A loop tryptophan, set among mostly helical residues, marks this site on HslU, the ATP-binding subunit of a Pseudomonas protease. The binder is a nanobody. All structures and binding effects here are computed predictions, not laboratory measurements.

Target sequence: MSKIASPVSQARDSYELVGRRIQRLIAAPGVQKVQVVTVARNDDESPEAWQQVLQEIEDTSGVRMERLESGAVRIGWREYCEA

Starting nanobody: QVKLEESGGGSVQTGGSLRLTCAASGRTSSTRLMGWFRQAPGKEREFVSGINWRWSYTGYADSVKGRFTISRDNAKNTVDLQMNSLKPEDTAIYYCAASSNILAMLNPEFYQYWGQGTQVTVSS

Here is the predicted structure of the unmutated complex.
């Protein structure tokens, strides 16, 4: 791999960037206590990457996801949703 | 299912280093989060470090930040915790844990798989 990060920087792995940002928000101690967070796509994030990350979160067992009118998404995992 | 086995624990003096390894076997492709927790006698199990390898995210408890480094070897299905500048307060049983729940980074109750634990003792 080149020592310059041109392939990674130039491509800007949109999927990983969105995933890392969401993971950081979820991992915040306050969020971990209440087990709910509201997130929105940043303007500089690929809509396709955003949807892929949301789909993976929604496929996680025990997750409830709610689309808000603002376009934000509320993600909850407290007590696992009953099927 | 997934099996986890820790190794690398032991006794060192203050300022020393240890490297813990967690080897995962079984149906590991769905366990996207792996992490290390520790428990000292009389205390609750606490988060030390975690890795979401799919998103290349690593997280650390404030008490170990800058001293510990978590890394993953995808080919071997191992996760290592390099522990430098060890202090007596780092003495604990260290547990490897894994979860398919990407929301579980800091919270032990959401990790489905656990190793048996390895003792780390740091003497003055």
């Amino acid at each position: 791999m080149s020592k310059i990060a041109s392939p990674v920087s130039q491509a800007r792995d949109s999927y990983e960037l969105v995933g890392r940002r969401i993971q950081r928000l979820i991992a915040a101690p306050g969020v971990q206590k209440v087990q709910v967070v509201t997130v929105a796509r940043n303007d500089d994030e690929s809509p396709e990457a955003w949807q892929q990350v949301l789909q993976e979160i929604e496929d996680t067992s025990g997750v409830r996801m709610e689309r808000l009118e603002s376009g934000a998404v509320r993600i909850g995992w407290r007590e696992y949703c009953e099927a | 299912q997934v099996k986890l086995e820790e190794s690398g624990g032991g006794s060192v003096q203050t300022g020393g280093s240890l490297r813990l390894t967690c080897a995962a076997s079984g149906r590991t492709s769905s366990t996207r989060l792996m992490g290390w927790f520790r428990q000292a006698p009389g205390k609750e199990r606490e988060f030390v470090s975690g890795i979401n390898w799919r998103w290349s995210y690593t997280g650390y408890a404030d008490s170990v930040k800058g001293r510990f480094t978590i890394s993953r070897d995808n080919a071997k299905n191992t996760v290592d915790l390099q522990m430098n500048s060890l202090k007596p307060e780092d003495t604990a049983i260290y547990y490897c844990a894994a979860s398919s729940n990407i929301l579980a980074m800091l919270n032990p109750e959401f990790y489905q798989y656990w190793g048996q634990g390895t003792q780390v003792t740091v003497s003055s």

Numbering runs sequentially along each chain, not by an antibody scheme. Every mutation is in the nanobody and is made on the parent, the best design so far. Initially, the CDR2 loop lays Trp55 and Tyr57 along the target helix carrying Tyr15 and Gln23, while CDR3 reaches the target's Trp77.

## Trial 1

Would one expect arginine 54 to asparagine, with asparagine 101 to glycine, to weaken binding? Yes, weaker binding is expected. Arg54 only grazes the target, whereas Asn101 rests on target Thr60 and hydrogen-bonds to Tyr80. The variant cannot be placed reliably, so the cause stays open.

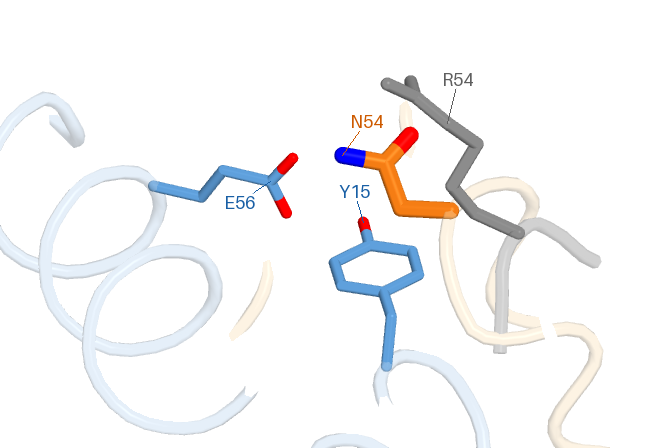
Arginine 54 to asparagine, with the old side chain gray, the new one orange, and target Tyr15 and Glu56 blue. Each close-up shows one of several predicted models, with close polar atoms joined by dashes; the text goes by what most predictions agree on, which may be fewer bonds.

## Trial 2

Is there any penalty for serine 100 to threonine plus phenylalanine 110 to asparagine? Yes, one is predicted. In CDR3, Ser100 hardly meets the target, but Phe110 lies against its Gln35, Trp77 and Tyr80. The new pose is uncertain; a small amide probably cannot replace that aromatic contact.

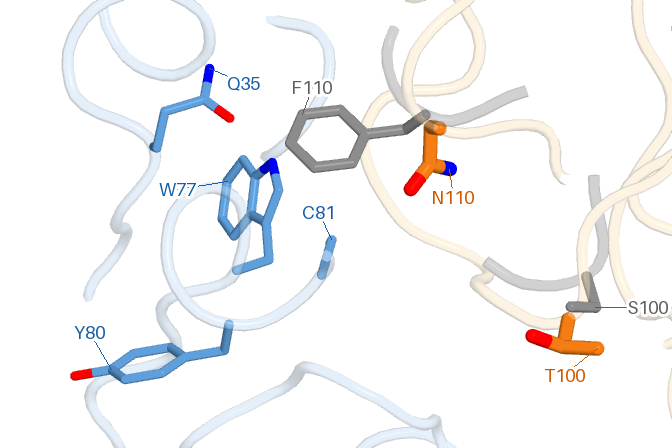
The mutations to Thr100 and Asn110, with target Gln35, Trp77 and Tyr80.

## Trial 3

Which binds more tightly, the parent or a variant with serine 56 to leucine and tyrosine 57 to leucine? The parent, by a wide predicted margin. Its Ser56 hydrogen-bonds to target Glu16, and its Tyr57 covers target Arg20, Gln23 and Arg24. No dependable pose emerges, perhaps because leucine offers neither hydroxyl nor flat ring.

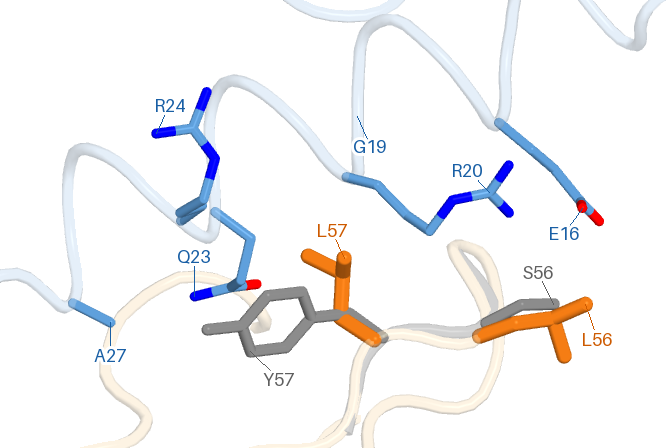
The mutations to Leu56 and Leu57, overlaid on the parent's pose, with target Glu16 and Arg20.

## Trial 4

What is the verdict on serine 56 to aspartate with tyrosine 57 to serine? Very unfavorable, with far weaker predicted binding. The placement is unresolved, but aspartate may repel target Glu16, and serine is probably too short to cover target Arg20 and Gln23.

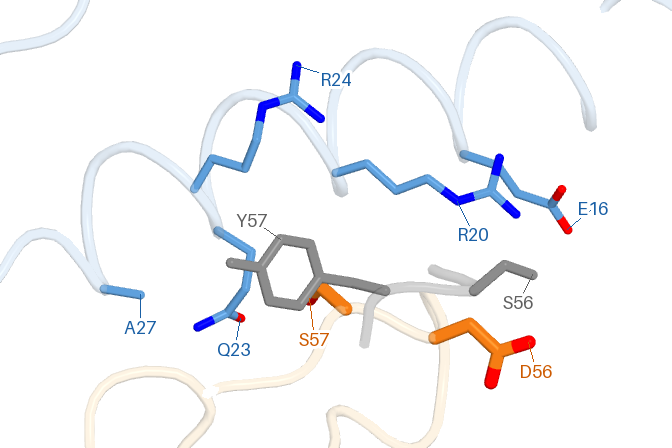
The mutations to Asp56 and Ser57, with target Glu16, Arg20 and Gln23.

## Trial 5

Should arginine 54 to glycine and serine 56 to glycine loosen binding? Yes, the prediction is weaker. Both glycines merely brush the target, and the bond to its Glu16 disappears, although binder Trp55 gains one to target Glu56. Two glycines may also leave CDR2 too flexible.

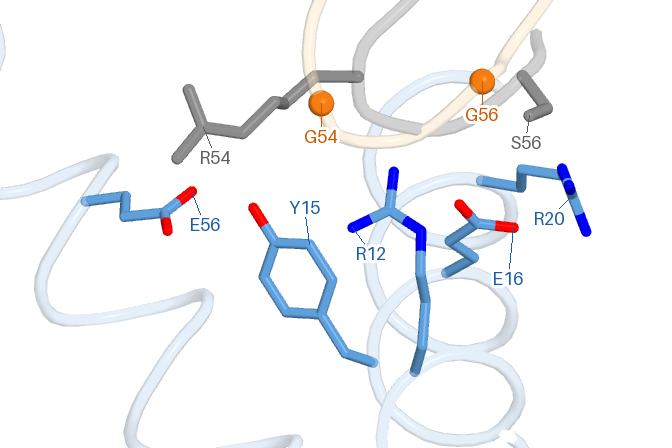
The mutations to Gly54 and Gly56, with target Tyr15, Glu16 and Arg20.

## Trial 6

Is there a cost to tryptophan 55 to histidine with leucine 103 to tyrosine? Yes, a large predicted one. The parent's Trp55 nestles among target Tyr15, Gly19, Gln23, Val53 and Ile57, and its Leu103 against target Ile26, Val63 and Trp77. Histidine may underfill one space and tyrosine crowd the other, though no trustworthy pose confirms either.

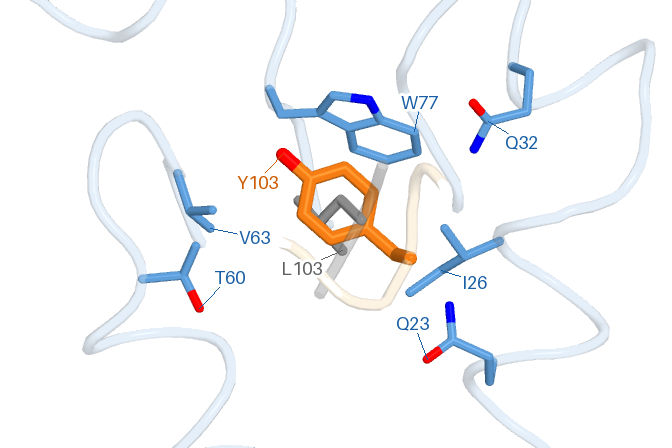
Leucine 103 to tyrosine, overlaid on the parent's pose, with target Ile26, Val63 and Trp77.

## Trial 7

Set asparagine 52 to serine plus arginine 54 to threonine against the parent: which holds tighter? The parent is predicted to. Ser52 keeps the hydrogen bond to target Gln23, and Thr54 adds one to target Glu56, so the contacts do not explain the decline.

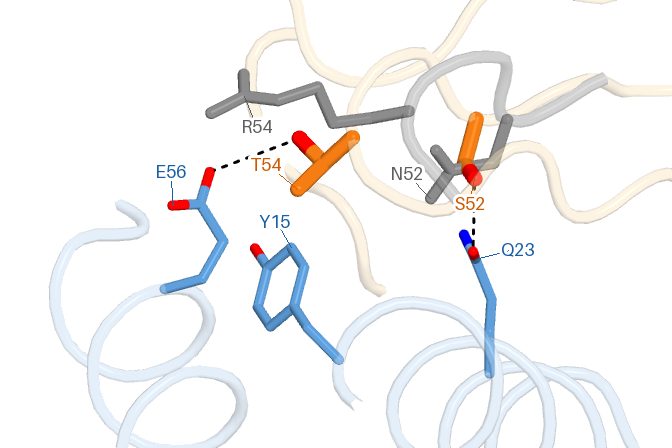
The mutations to Ser52 and Thr54, with target Tyr15, Gln23 and Glu56.

## Trial 8

How do leucine 103 to isoleucine and alanine 104 to leucine fare? Favorably: predicted binding improves, and both carry forward. Ile103 meets target Ile26 and Ile57, while Leu104, replacing an alanine without steady contact, takes over target Val63 and Trp77. Broader hydrophobic coverage plausibly outweighs losing binder Arg32's salt bridge to target Glu56.

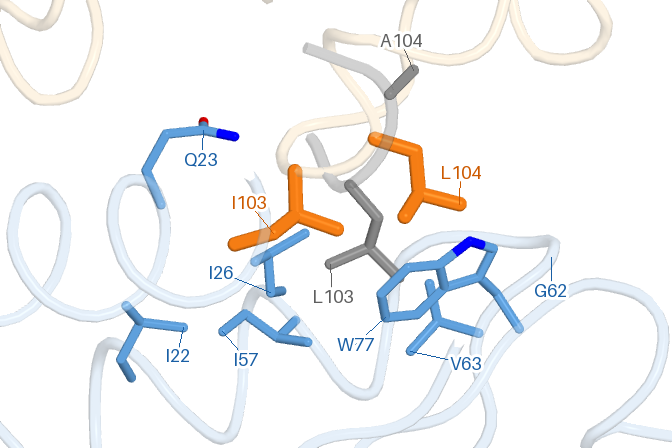
The mutations to Ile103 and Leu104, with target Ile26, Ile57, Val63 and Trp77.

## Trial 9

Would one anticipate weaker binding from arginine 54 to lysine with tyrosine 57 to valine? Yes, that is the prediction. In this parent Arg54 forms a salt bridge with target Glu56, which lysine preserves while dropping a hydrogen bond to target Tyr15. The smaller Val57 no longer reaches target Arg24. Either mutation could be responsible.

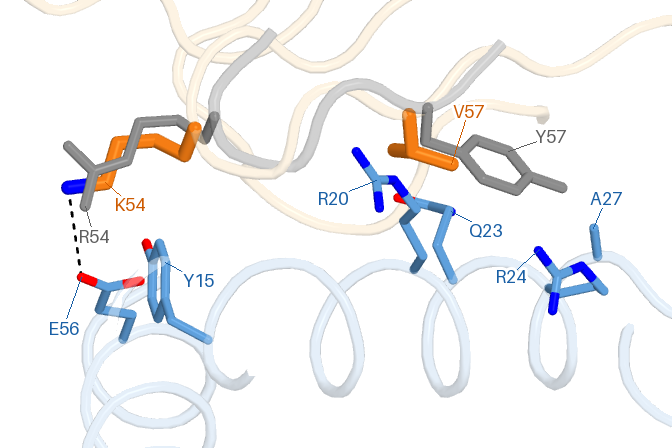
The mutations to Lys54 and Val57, with target Tyr15, Arg24 and Glu56.

## Trial 10

Any penalty from asparagine 101 to glycine and leucine 106 to proline? None; a gain is predicted, making this the new parent. Gly101 gives up a hydrogen bond to target Ser61's backbone, and Pro106 keeps target Gln32 but leaves Ala27. Meanwhile, binder Met105 settles against target Ile26 and Trp77, suggesting that flexible glycine and rigid proline reshape CDR3.

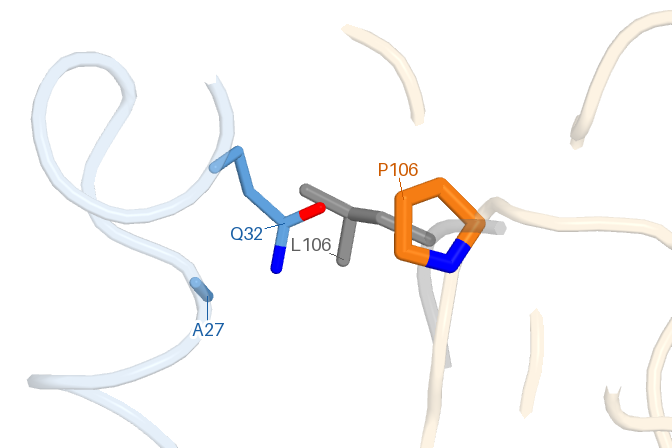
Leucine 106 to proline, with target Ala27 and Gln32.

## Trial 11

Which binds better, the parent or a variant with arginine 54 to asparagine and serine 56 to glycine? Neither; the predictions look equivalent, and the parent stays. The salt bridge to target Glu56 and the bond to Glu16 go. Asn54's hydrogen bonds to target Arg12 and Tyr15, plus new CDR3 contacts with target Arg78, may compensate.

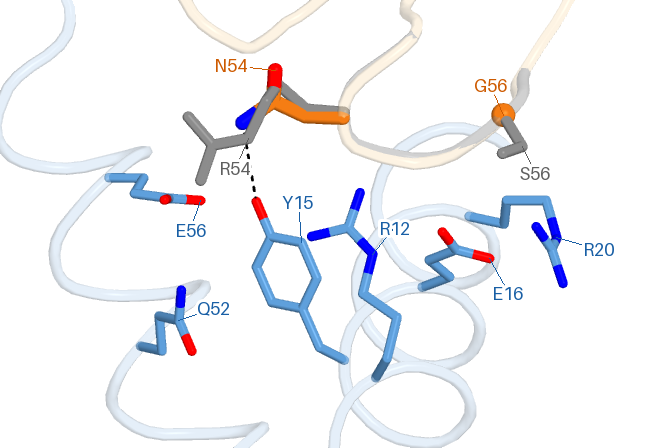
The mutations to Asn54 and Gly56, with target Arg12, Tyr15, Glu16 and Glu56.

## Trial 12

What about threonine 31 to arginine with arginine 54 to asparagine? Neutral: predicted binding is about the same, and neither is kept. Position 31, in CDR1, makes no lasting contact either way. Asn54 again trades target Glu56 for Arg12 and Tyr15, so the salt bridge appears replaceable.

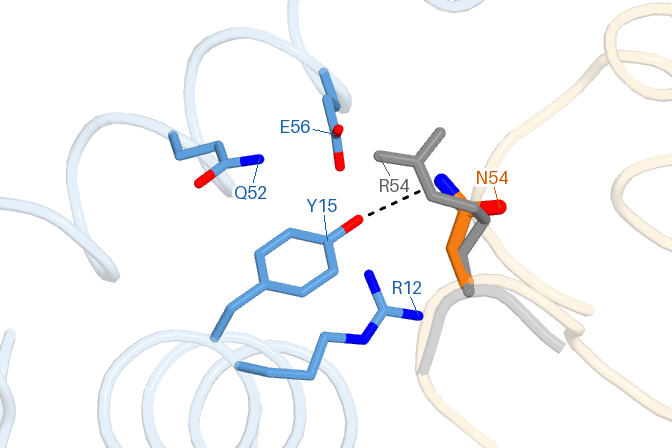
Arginine 54 to asparagine, with target Arg12, Tyr15 and Glu56.

## Trial 13

Should tryptophan 55 to histidine with serine 56 to glutamate weaken binding? Yes, a steep drop is predicted. With no clear pose, one can only infer that histidine covers less of the surface around target Tyr15 and Val53, while glutamate replaces a hydrogen bond to target Glu16 with repulsion.

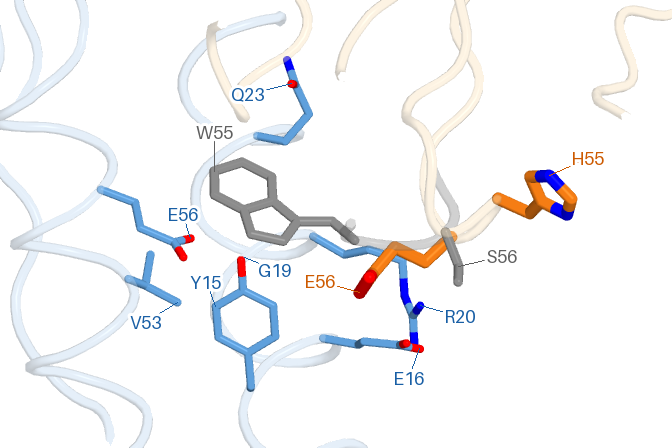
The mutations to His55 and Glu56, overlaid on the parent's pose, with target Tyr15, Glu16 and Val53.

## Trial 14

Is there a price for tryptophan 55 to glutamate and tyrosine 57 to phenylalanine? Yes, a heavy predicted one, and the binder's position becomes uncertain. Phenylalanine retains a ring for target Arg20 and Gln23, so the likelier culprit, though not isolated, is a charge where tryptophan meets the target's nonpolar Val53 and Ile57.

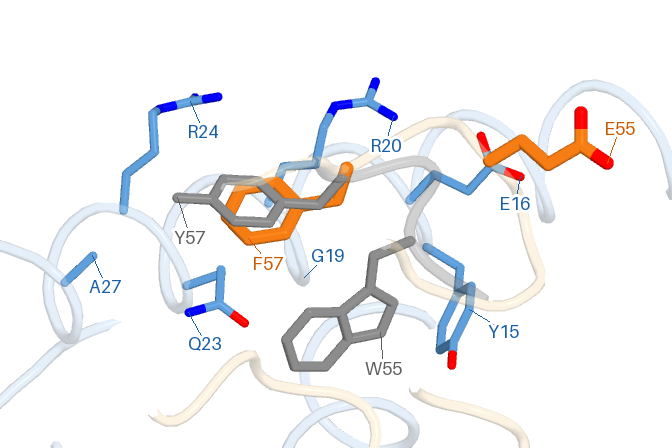
The mutations to Glu55 and Phe57, overlaid on the parent's pose, with target Tyr15, Arg20 and Gln23.

## Trial 15

Compare proline 106 to valine plus phenylalanine 110 to histidine with the parent: which binds more tightly? Predictions strongly favor the parent. Val106 still touches target Gln32, but the more polar His110 abandons target Gly62 and Trp77. Binder Met105 also loses target Ile26, so both lost ring contact and altered loop shape may contribute.

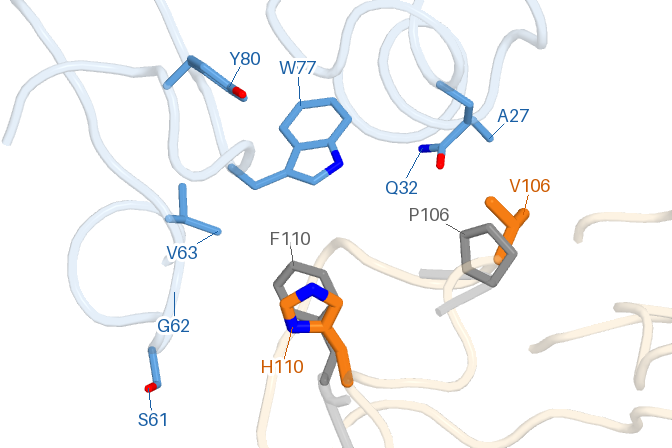
The mutations to Val106 and His110, with target Gln32, Gly62 and Trp77.

## Trial 16

What is the verdict on serine 100 to asparagine with glutamate 109 to isoleucine? Favorable: modelled binding improves, and both are kept. Position 100 has no stable contact before or after. Where Glu109 only skims target Cys81, Ile109 leans on target Tyr80, and binder Asn107 now meets that cysteine. Added nonpolar contact is a plausible explanation, though neither mutation is tested alone.

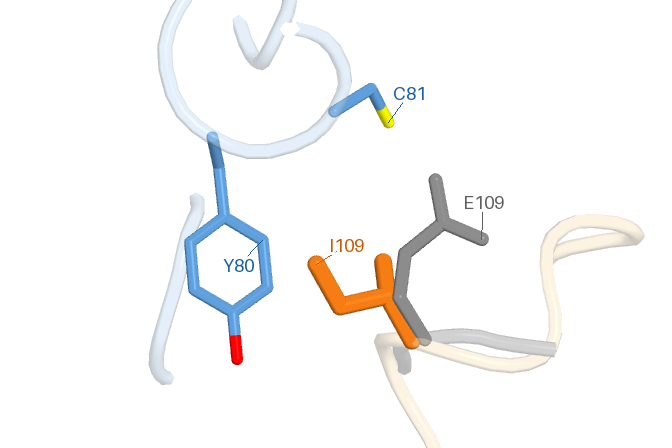
Glutamate 109 to isoleucine, with target Tyr80 and Cys81.

## What the predictions favor

The best design combines the mutations of trials 8, 10 and 16, and is predicted to bind far better than the starting nanobody.

Final sequence: QVKLEESGGGSVQTGGSLRLTCAASGRTSSTRLMGWFRQAPGKEREFVSGINWRWSYTGYADSVKGRFTISRDNAKNTVDLQMNSLKPEDTAIYYCAASNGIILMPNPIFYQYWGQGTQVTVSS

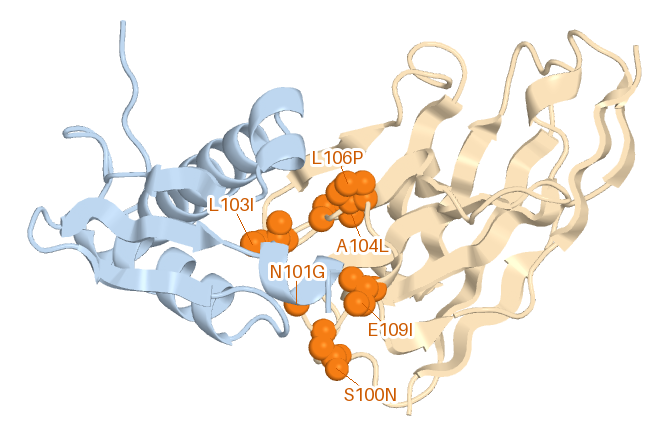
The final complex, with the target pale blue, the binder pale orange and the mutated side chains as orange spheres.

In CDR2, the predictions favor tryptophan at 55, between target Tyr15 and Ile57, and tyrosine at 57, across target Arg20 and Gln23. Position 56 suits a small, uncharged residue beside target Glu16. Arginine at 54 pairs with target Glu56, though asparagine appears tolerated once CDR3 has changed.

In CDR3, they favor a broad hydrophobic face: Ile102, Ile103 and Met105 over target Ile26, Ile57, Val63 and Trp77, then Ile109 and Phe110 around target Tyr80. Leu104 adds a backbone hydrogen bond to target Gln23, while Gly101 and Pro106 may shape the loop.

They disfavor replacing binder Trp55 or Phe110, removing the ring at 57, and placing an acid at 56. Because every trial pairs two mutations, each single-position preference remains an inference.